# A minibinder against a HIT family protein

Let's begin with the surface our binder covers. It belongs to a HIT family protein from the Rhizobium/Agrobacterium group and consists mostly of loops, with a little strand and a helical stretch rich in positive charge. An 83-residue minibinder meets it with two helices and neighbouring loops. Every structure and outcome here is a computer prediction, and none has been measured in the lab.

The target's sequence: MNFEDDCIFCRITSRRSPALIVYESTHFICFFPIKPDVYGHILIVSRNHYPDLEHSPPDIGSDLFATVRTLFDRCRKRIQATGFNLLAANGTSAGQSVDHLHFHFLPRLDNDGLDAWPVFPSISPNLTELFELLSGQDGDA

The starting binder: GLNALESEEGQQLYILFYEAEILVVQYEKGYIKKLTDDAIEMIFEFKESYEKNKDKGYFTEEELSEIKEVLDKAFAIIKKQNQ

The two are predicted to dock like this:
Amino acid sequence: MNFEDDCIFCRITSRRSPALIVYESTHFICFFPIKPDVYGHILIVSRNHYPDLEHSPPDIGSDLFATVRTLFDRCRKRIQATGFNLLAANGTSAGQSVDHLHFHFLPRLDNDGLDAWPVFPSISPNLTELFELLSGQDGDA
Amino acid sequence: GLNALESEEGQQLYILFYEAEILVVQYEKGYIKKLTDDAIEMIFEFKESYEKNKDKGYFTEEELSEIKEVLDKAFAIIKKQNQ
Repeated sequence: MNFEDDCIFCRITSRRSPALIVYESTHFICFFPIKPDVYGHILIVSRNHYPDLEHSPPDIGSDLFATVRTLFDRCRKRIQATGFNLLAANGTSAGQSVDHLHFHFLPRLDNDGLDAWPVFPSISPNLTELFELLSGQDGDA
Repeated sequence: GLNALESEEGQQLYILFYEAEILVVQYEKGYIKKLTDDAIEMIFEFKESYEKNKDKGYFTEEELSEIKEVLDKAFAIIKKQNQ
């Protein structure tokens, strides 16, 4: 397993630092952060030290979505959540502050007064040109 | 730091406390109008864990007072709902 001594997430996933762990999967350990952003905020942290998504194994995504479904079921039953946001910051430009793959699970209640979807500046692209620019060489999905 | 993090029983009580606190706060803010059967079951789990573990040294007197306050509020909601 990849491990970095000075990584707080590595210390938590290896049980060298304590955390309020609520669920574990093949690839992830899920726990309540010390300073949550919202009530019921759960961190989904990779067991191994992968600095970001592109350094993680290909099969991690299926386990992530299974984990998210389990967390939502827990939050629905225990705190009456009606929805959730799944957020990631991958890379410095996206605001990633810890170089260890993790996701934020934010349970939501109806009318809870939170806004996890920021207001972006308006853009006015030429959609034909944008499509041609972005569709590139592989015609990917 | 909480001695609760040193034991599985302490961690479980703290998790139950936190989940119940979420329900109480959201009810007081008006975002939750009625507790579901699953939520009520969790609150009874919380009470059982509190009674079993309150005297085991996992929590300070101040922490136990905070936990008890949330427990009492949660049961007040259940009582009001079942009238």

We compare each mutant with the working design, the best so far, which stays in place unless a mutant scores above it. Swaps are always in the binder.

## The first helix and its neighbours

We start with V to S at position 25, in the first helix, where valine rests against the target's Y39. This mutant is predicted to bind worse. Serine finds no lasting partner, and the binder's Y31 and I32 lose touch with the target's D112 and L109. A small polar group is probably a poor cover for an aromatic ring.

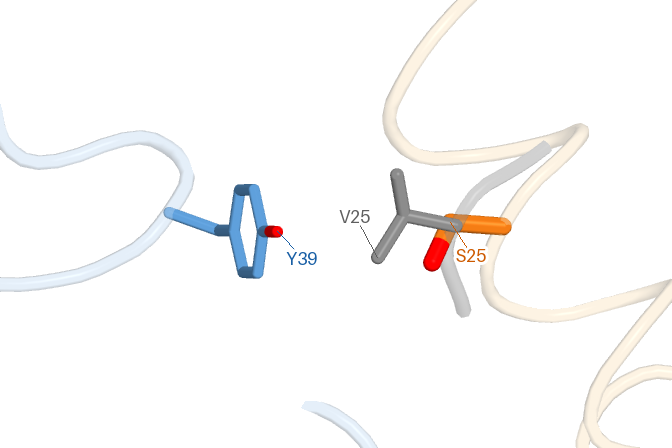
V to S at position 25 beside Y39, with the old side chain gray, the new one orange and target residues blue. Here and below, any dashes link polar atoms that lie close in one sampled model; the text counts only contacts that most of the models share.

Next comes I to L at position 15, earlier in that helix, where isoleucine nestles among the target's L20, V22 and F32. The mutant scores below the working design. Leucine keeps only F32. Since the two side chains are equal in size, shape seems to matter here.

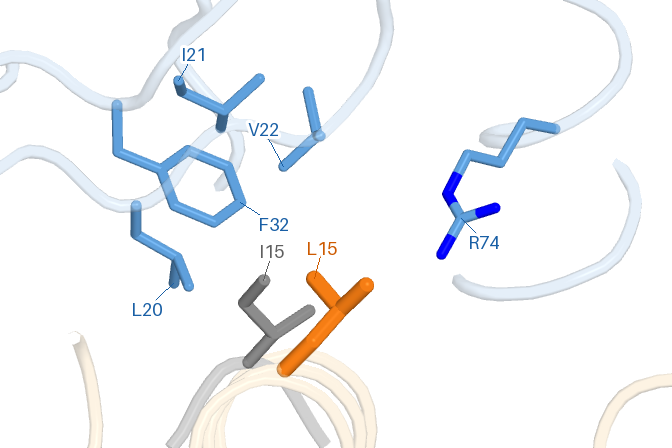
I to L at position 15, with the target's L20, I21, V22, F32 and R74.

On the second helix, we try E to F at position 45, whose glutamate forms a salt bridge with the target's R78. Predicted binding is far worse. Phenylalanine makes no stable contact, although the binder's Y31 gains a hydrogen bond to the target's N111 backbone. Losing the charge pair is the likely cost.

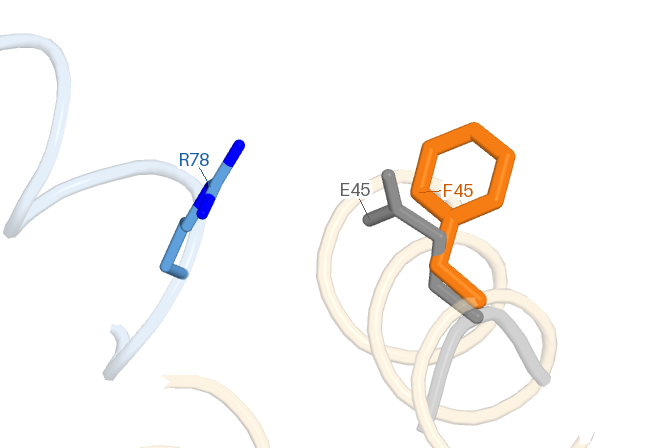
E to F at position 45, near the target's R78.

Back at the target's L20, V22 and F32, the swap is I to Q at position 15. It scores far below the working design, and the binder can no longer be placed reliably. A polar amide presumably sits badly in this greasy patch.

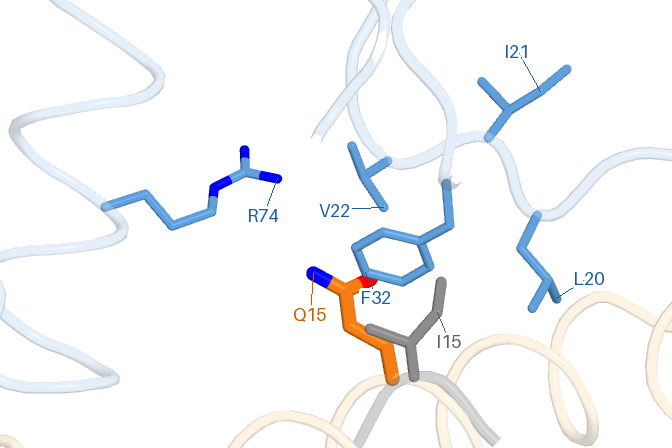
I to Q at position 15, with the target's L20, I21, V22, F32 and R74.

Now take A to M at position 39, a second-helix alanine lying against the target's Q80. The mutant is predicted to bind far worse, with no trustworthy arrangement of the complex. There may simply be no room for a long side chain.

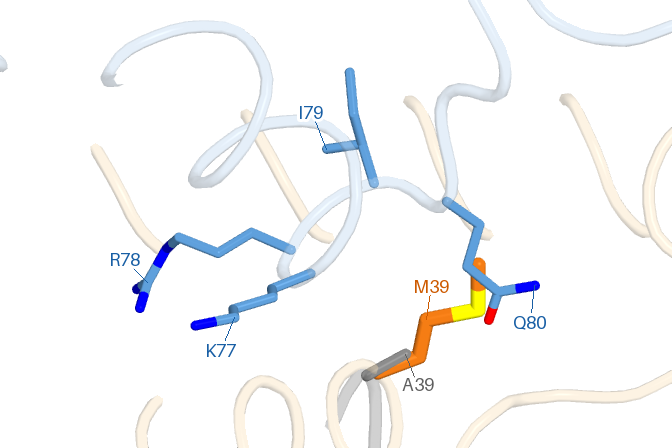
A to M at position 39, laid onto the earlier design's pose, with the target's K77, R78, I79 and Q80.

With I to M at position 22, we replace a first-helix residue touching the target's Y39 and I79. This one scores below the working design. Methionine keeps those partners and also reaches F32 and G40, so the contacts don't explain the drop. Perhaps its flexibility is a cost.

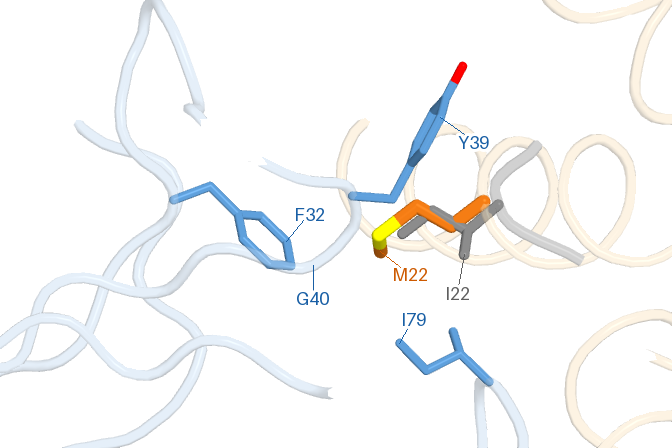
I to M at position 22, among the target's F32, Y39, G40 and I79.

## The connecting loop and the aromatic side chains

In the loop between the helices, we make Y to F at position 31, where tyrosine leans on the target's N111 and D112. Predicted binding is about the same. Phenylalanine holds the same partners, suggesting that the hydroxyl adds little.

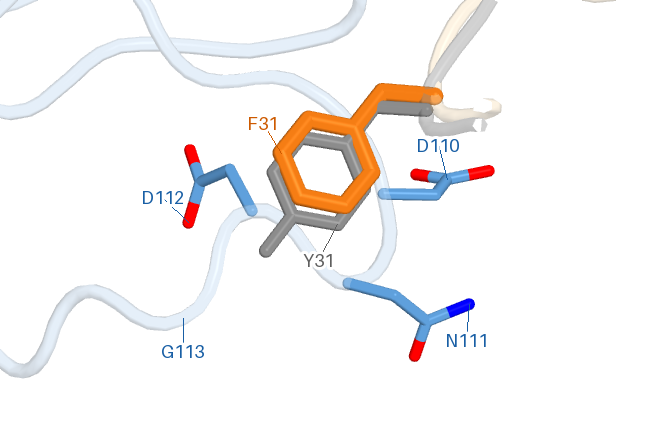
Y to F at position 31, beside the target's D110, N111, D112 and G113.

Consider Y to R at position 18. This first-helix tyrosine lies against the target's F32 and hydrogen-bonds to the backbone of G40. The mutant falls far below the working design. Arginine only grazes F32 and P36, the hydrogen bond disappears, and the binder's Q11 leaves the target's L20. A flexible, charged chain apparently cannot replace the ring and its hydroxyl.

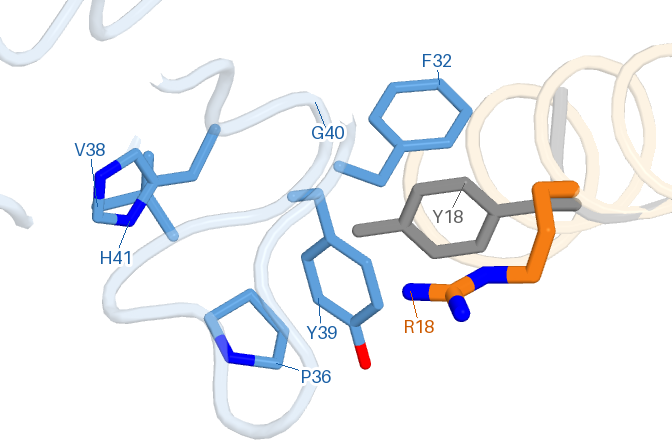
Y to R at position 18, with the target's F32, P36, V38, Y39, G40 and H41.

One turn earlier, Y to W at position 14 enlarges a ring that touches the target's L20. The mutant scores level with the working design. Tryptophan also rests on L20, so the extra surface seems to find nothing useful.

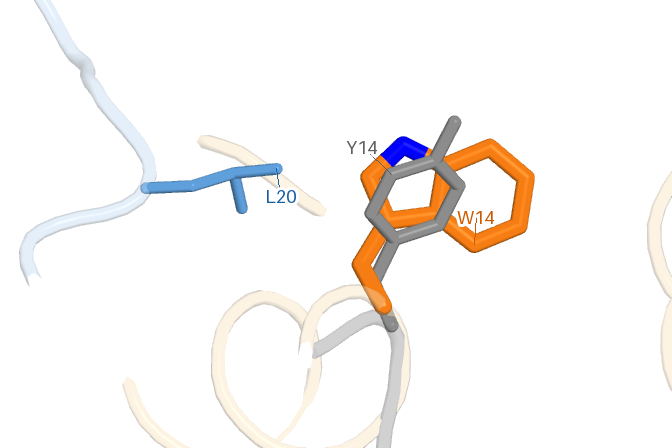
Y to W at position 14, against the target's L20.

## The hydrophobic patch and the region around Q80

We return to the isoleucine facing the target's L20, V22 and F32, with I to V at position 15. The prediction is for worse binding. Valine retains only F32, and the binder's Q11 again loses the target's L20. Taken with leucine and glutamine, this suggests the site needs isoleucine's greasiness, branching and reach together.

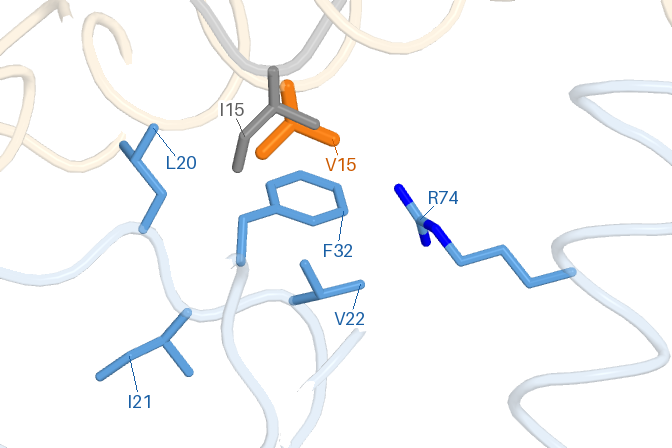
I to V at position 15, with the target's L20, I21, V22, F32 and R74.

What about Y to A at position 18, removing the side chain that meets the target's F32 and the G40 backbone? It is predicted to bind far worse. Alanine just brushes F32 and offers no hydroxyl, which again points to the value of both packing and hydrogen bonding.

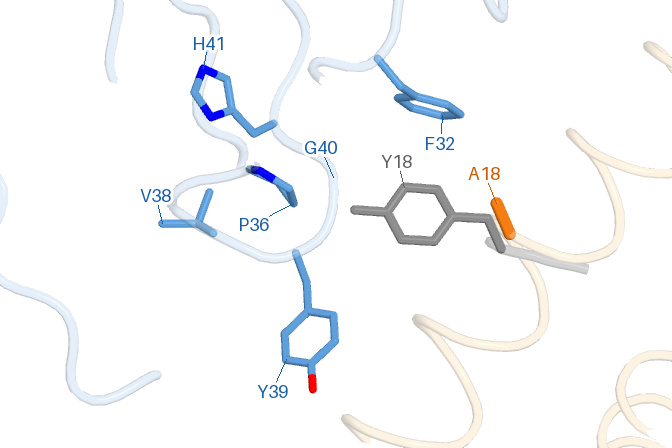
Y to A at position 18, with the target's F32, P36, V38, Y39, G40 and H41.

In the connecting loop, L to N at position 35 changes a residue that only skims the target's Q80. This mutant lands far below the working design, and its placement becomes uncertain. So faint a contact doesn't explain that. Leucine may instead support the binder's own loop, where K34 and T36 use their backbones to hydrogen-bond to Q80.

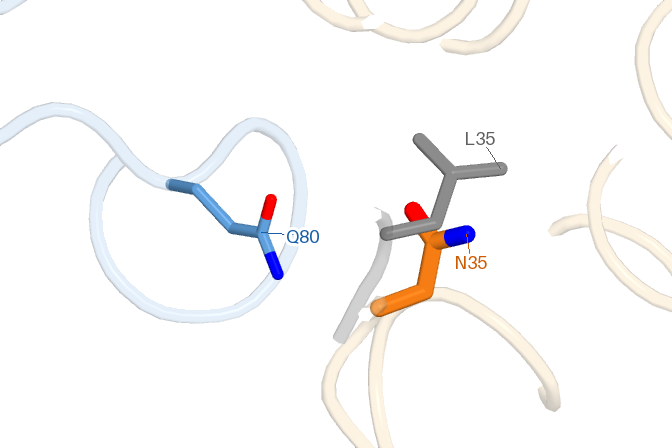
L to N at position 35, near the target's Q80.

Then we have L to D at position 23, a first-helix leucine pressed against the target's I79 and Q80. Binding is predicted to be far worse, and no dependable complex emerges. Burying a negative charge against I79 is probably expensive.

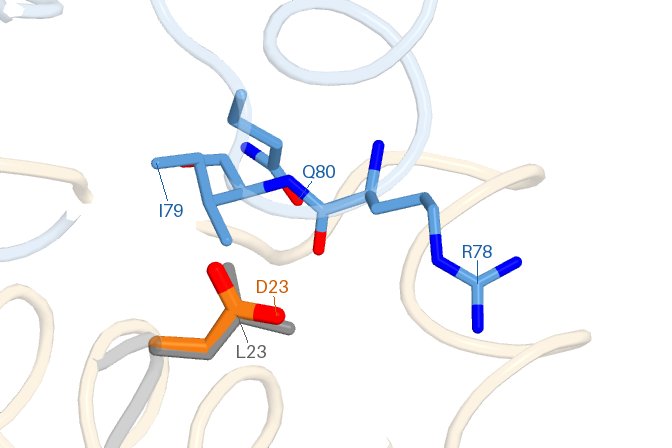
L to D at position 23, laid onto the earlier design's pose, with the target's R78, I79 and Q80.

## Along the target's loops

Our next swap is Y to I at position 31, replacing the loop tyrosine beside the target's N111 and D112. The mutant scores above the working design and takes its place. Isoleucine gives up N111, keeps D112 and picks up L109. That hydrophobic partner, which neither tyrosine nor phenylalanine engages, plausibly explains the gain.

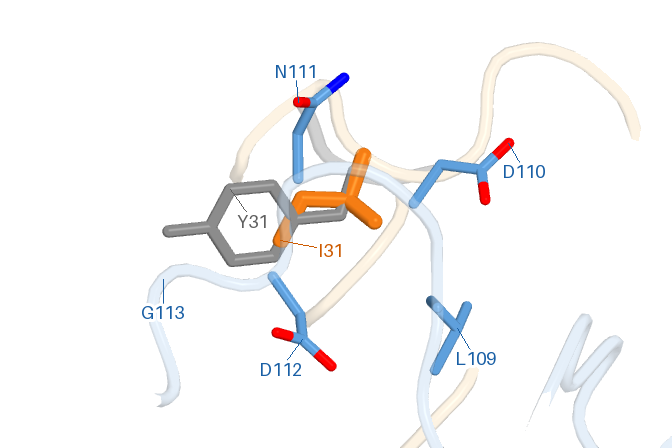
Y to I at position 31, with the target's L109, D110, N111, D112 and G113.

Carrying I31 forward, we try Y to W at position 18. Here the tyrosine touches the target's F32 and G40, still with its hydrogen bond to the G40 backbone. This mutant is predicted to bind worse. Tryptophan trades all of that for P36. Like arginine and alanine, it seems unable to reproduce tyrosine's fit.

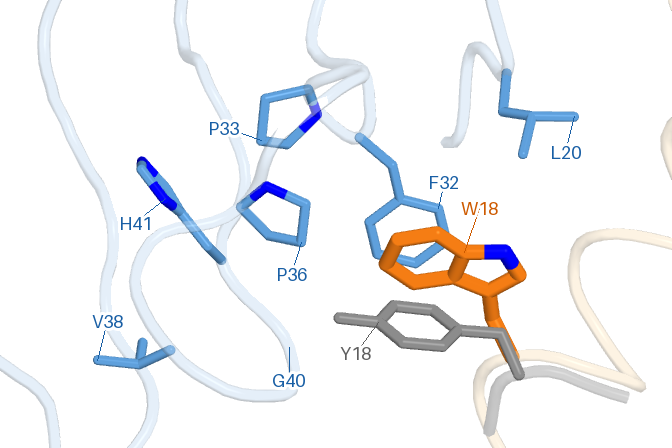
Y to W at position 18, with the target's L20, F32, P33, P36, V38, G40 and H41.

Late in the first helix comes Q to Y at position 26, where glutamine touches the target's L109. Predicted binding is better, and this becomes the working design. Tyrosine keeps L109 and adds the target's Y39, its broad ring probably covering both nonpolar surfaces.

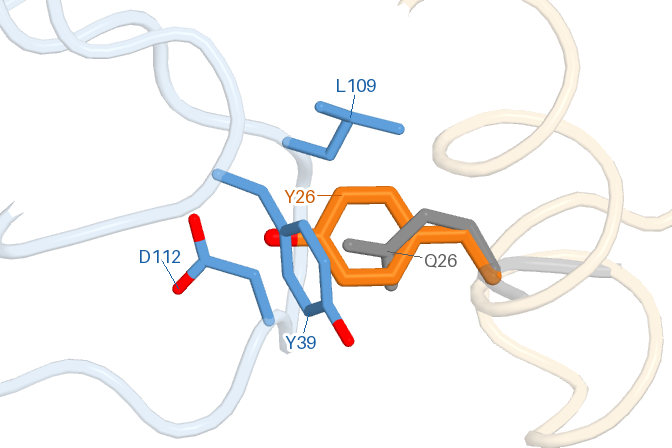
Q to Y at position 26, with the target's Y39, L109 and D112.

With I31 and Y26 in place, we make K to Y at position 34, a loop residue whose backbone hydrogen-bonds to the target's Q80. It scores about even with the working design, so lysine stays. The bond survives, as we might expect when the side chain takes no part in it.

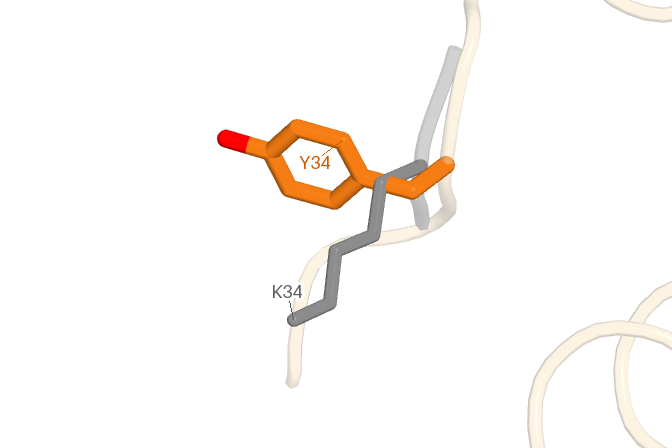
K to Y at position 34, with no target residue close enough to be drawn.

## The whole interface

The best design carries Y to I at position 31 and Q to Y at position 26. It is predicted to bind better than the start, with a confidently modelled interface.

Its sequence: GLNALESEEGQQLYILFYEAEILVVYYEKGIIKKLTDDAIEMIFEFKESYEKNKDKGYFTEEELSEIKEVLDKAFAIIKKQNQ

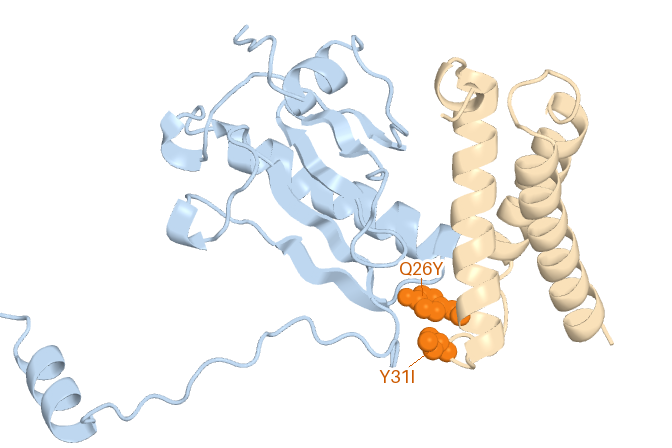
The final complex, with the target pale blue, the binder pale orange and the side chains that differ from the start as orange spheres.

So what does this target want? The predictions favor a closely fitted, largely nonpolar first helix. That means isoleucine at position 15 against the target's L20, V22 and F32, and tyrosine at 18 to meet F32 and the G40 backbone. The binder's I22, L23 and V25 cover the region of the target's Y39 and I79, while tyrosine at 26 and isoleucine at 31 engage its L109.

They also favor glutamate at 45 opposite the target's R78, a small residue at 39, and leucine at 35. The binder's E19 pairs with the target's R74 and R78, though no mutant tests it. Positions 14 and 34 tolerate the aromatic swaps tried.

What the predictions discourage is polar or charged replacements at 15, 23, 25 and 35, bulk at 39, and losing the charge at 45. Even similar side chains do worse at 15, 18 and 22, so match the shape of this surface as carefully as its chemistry.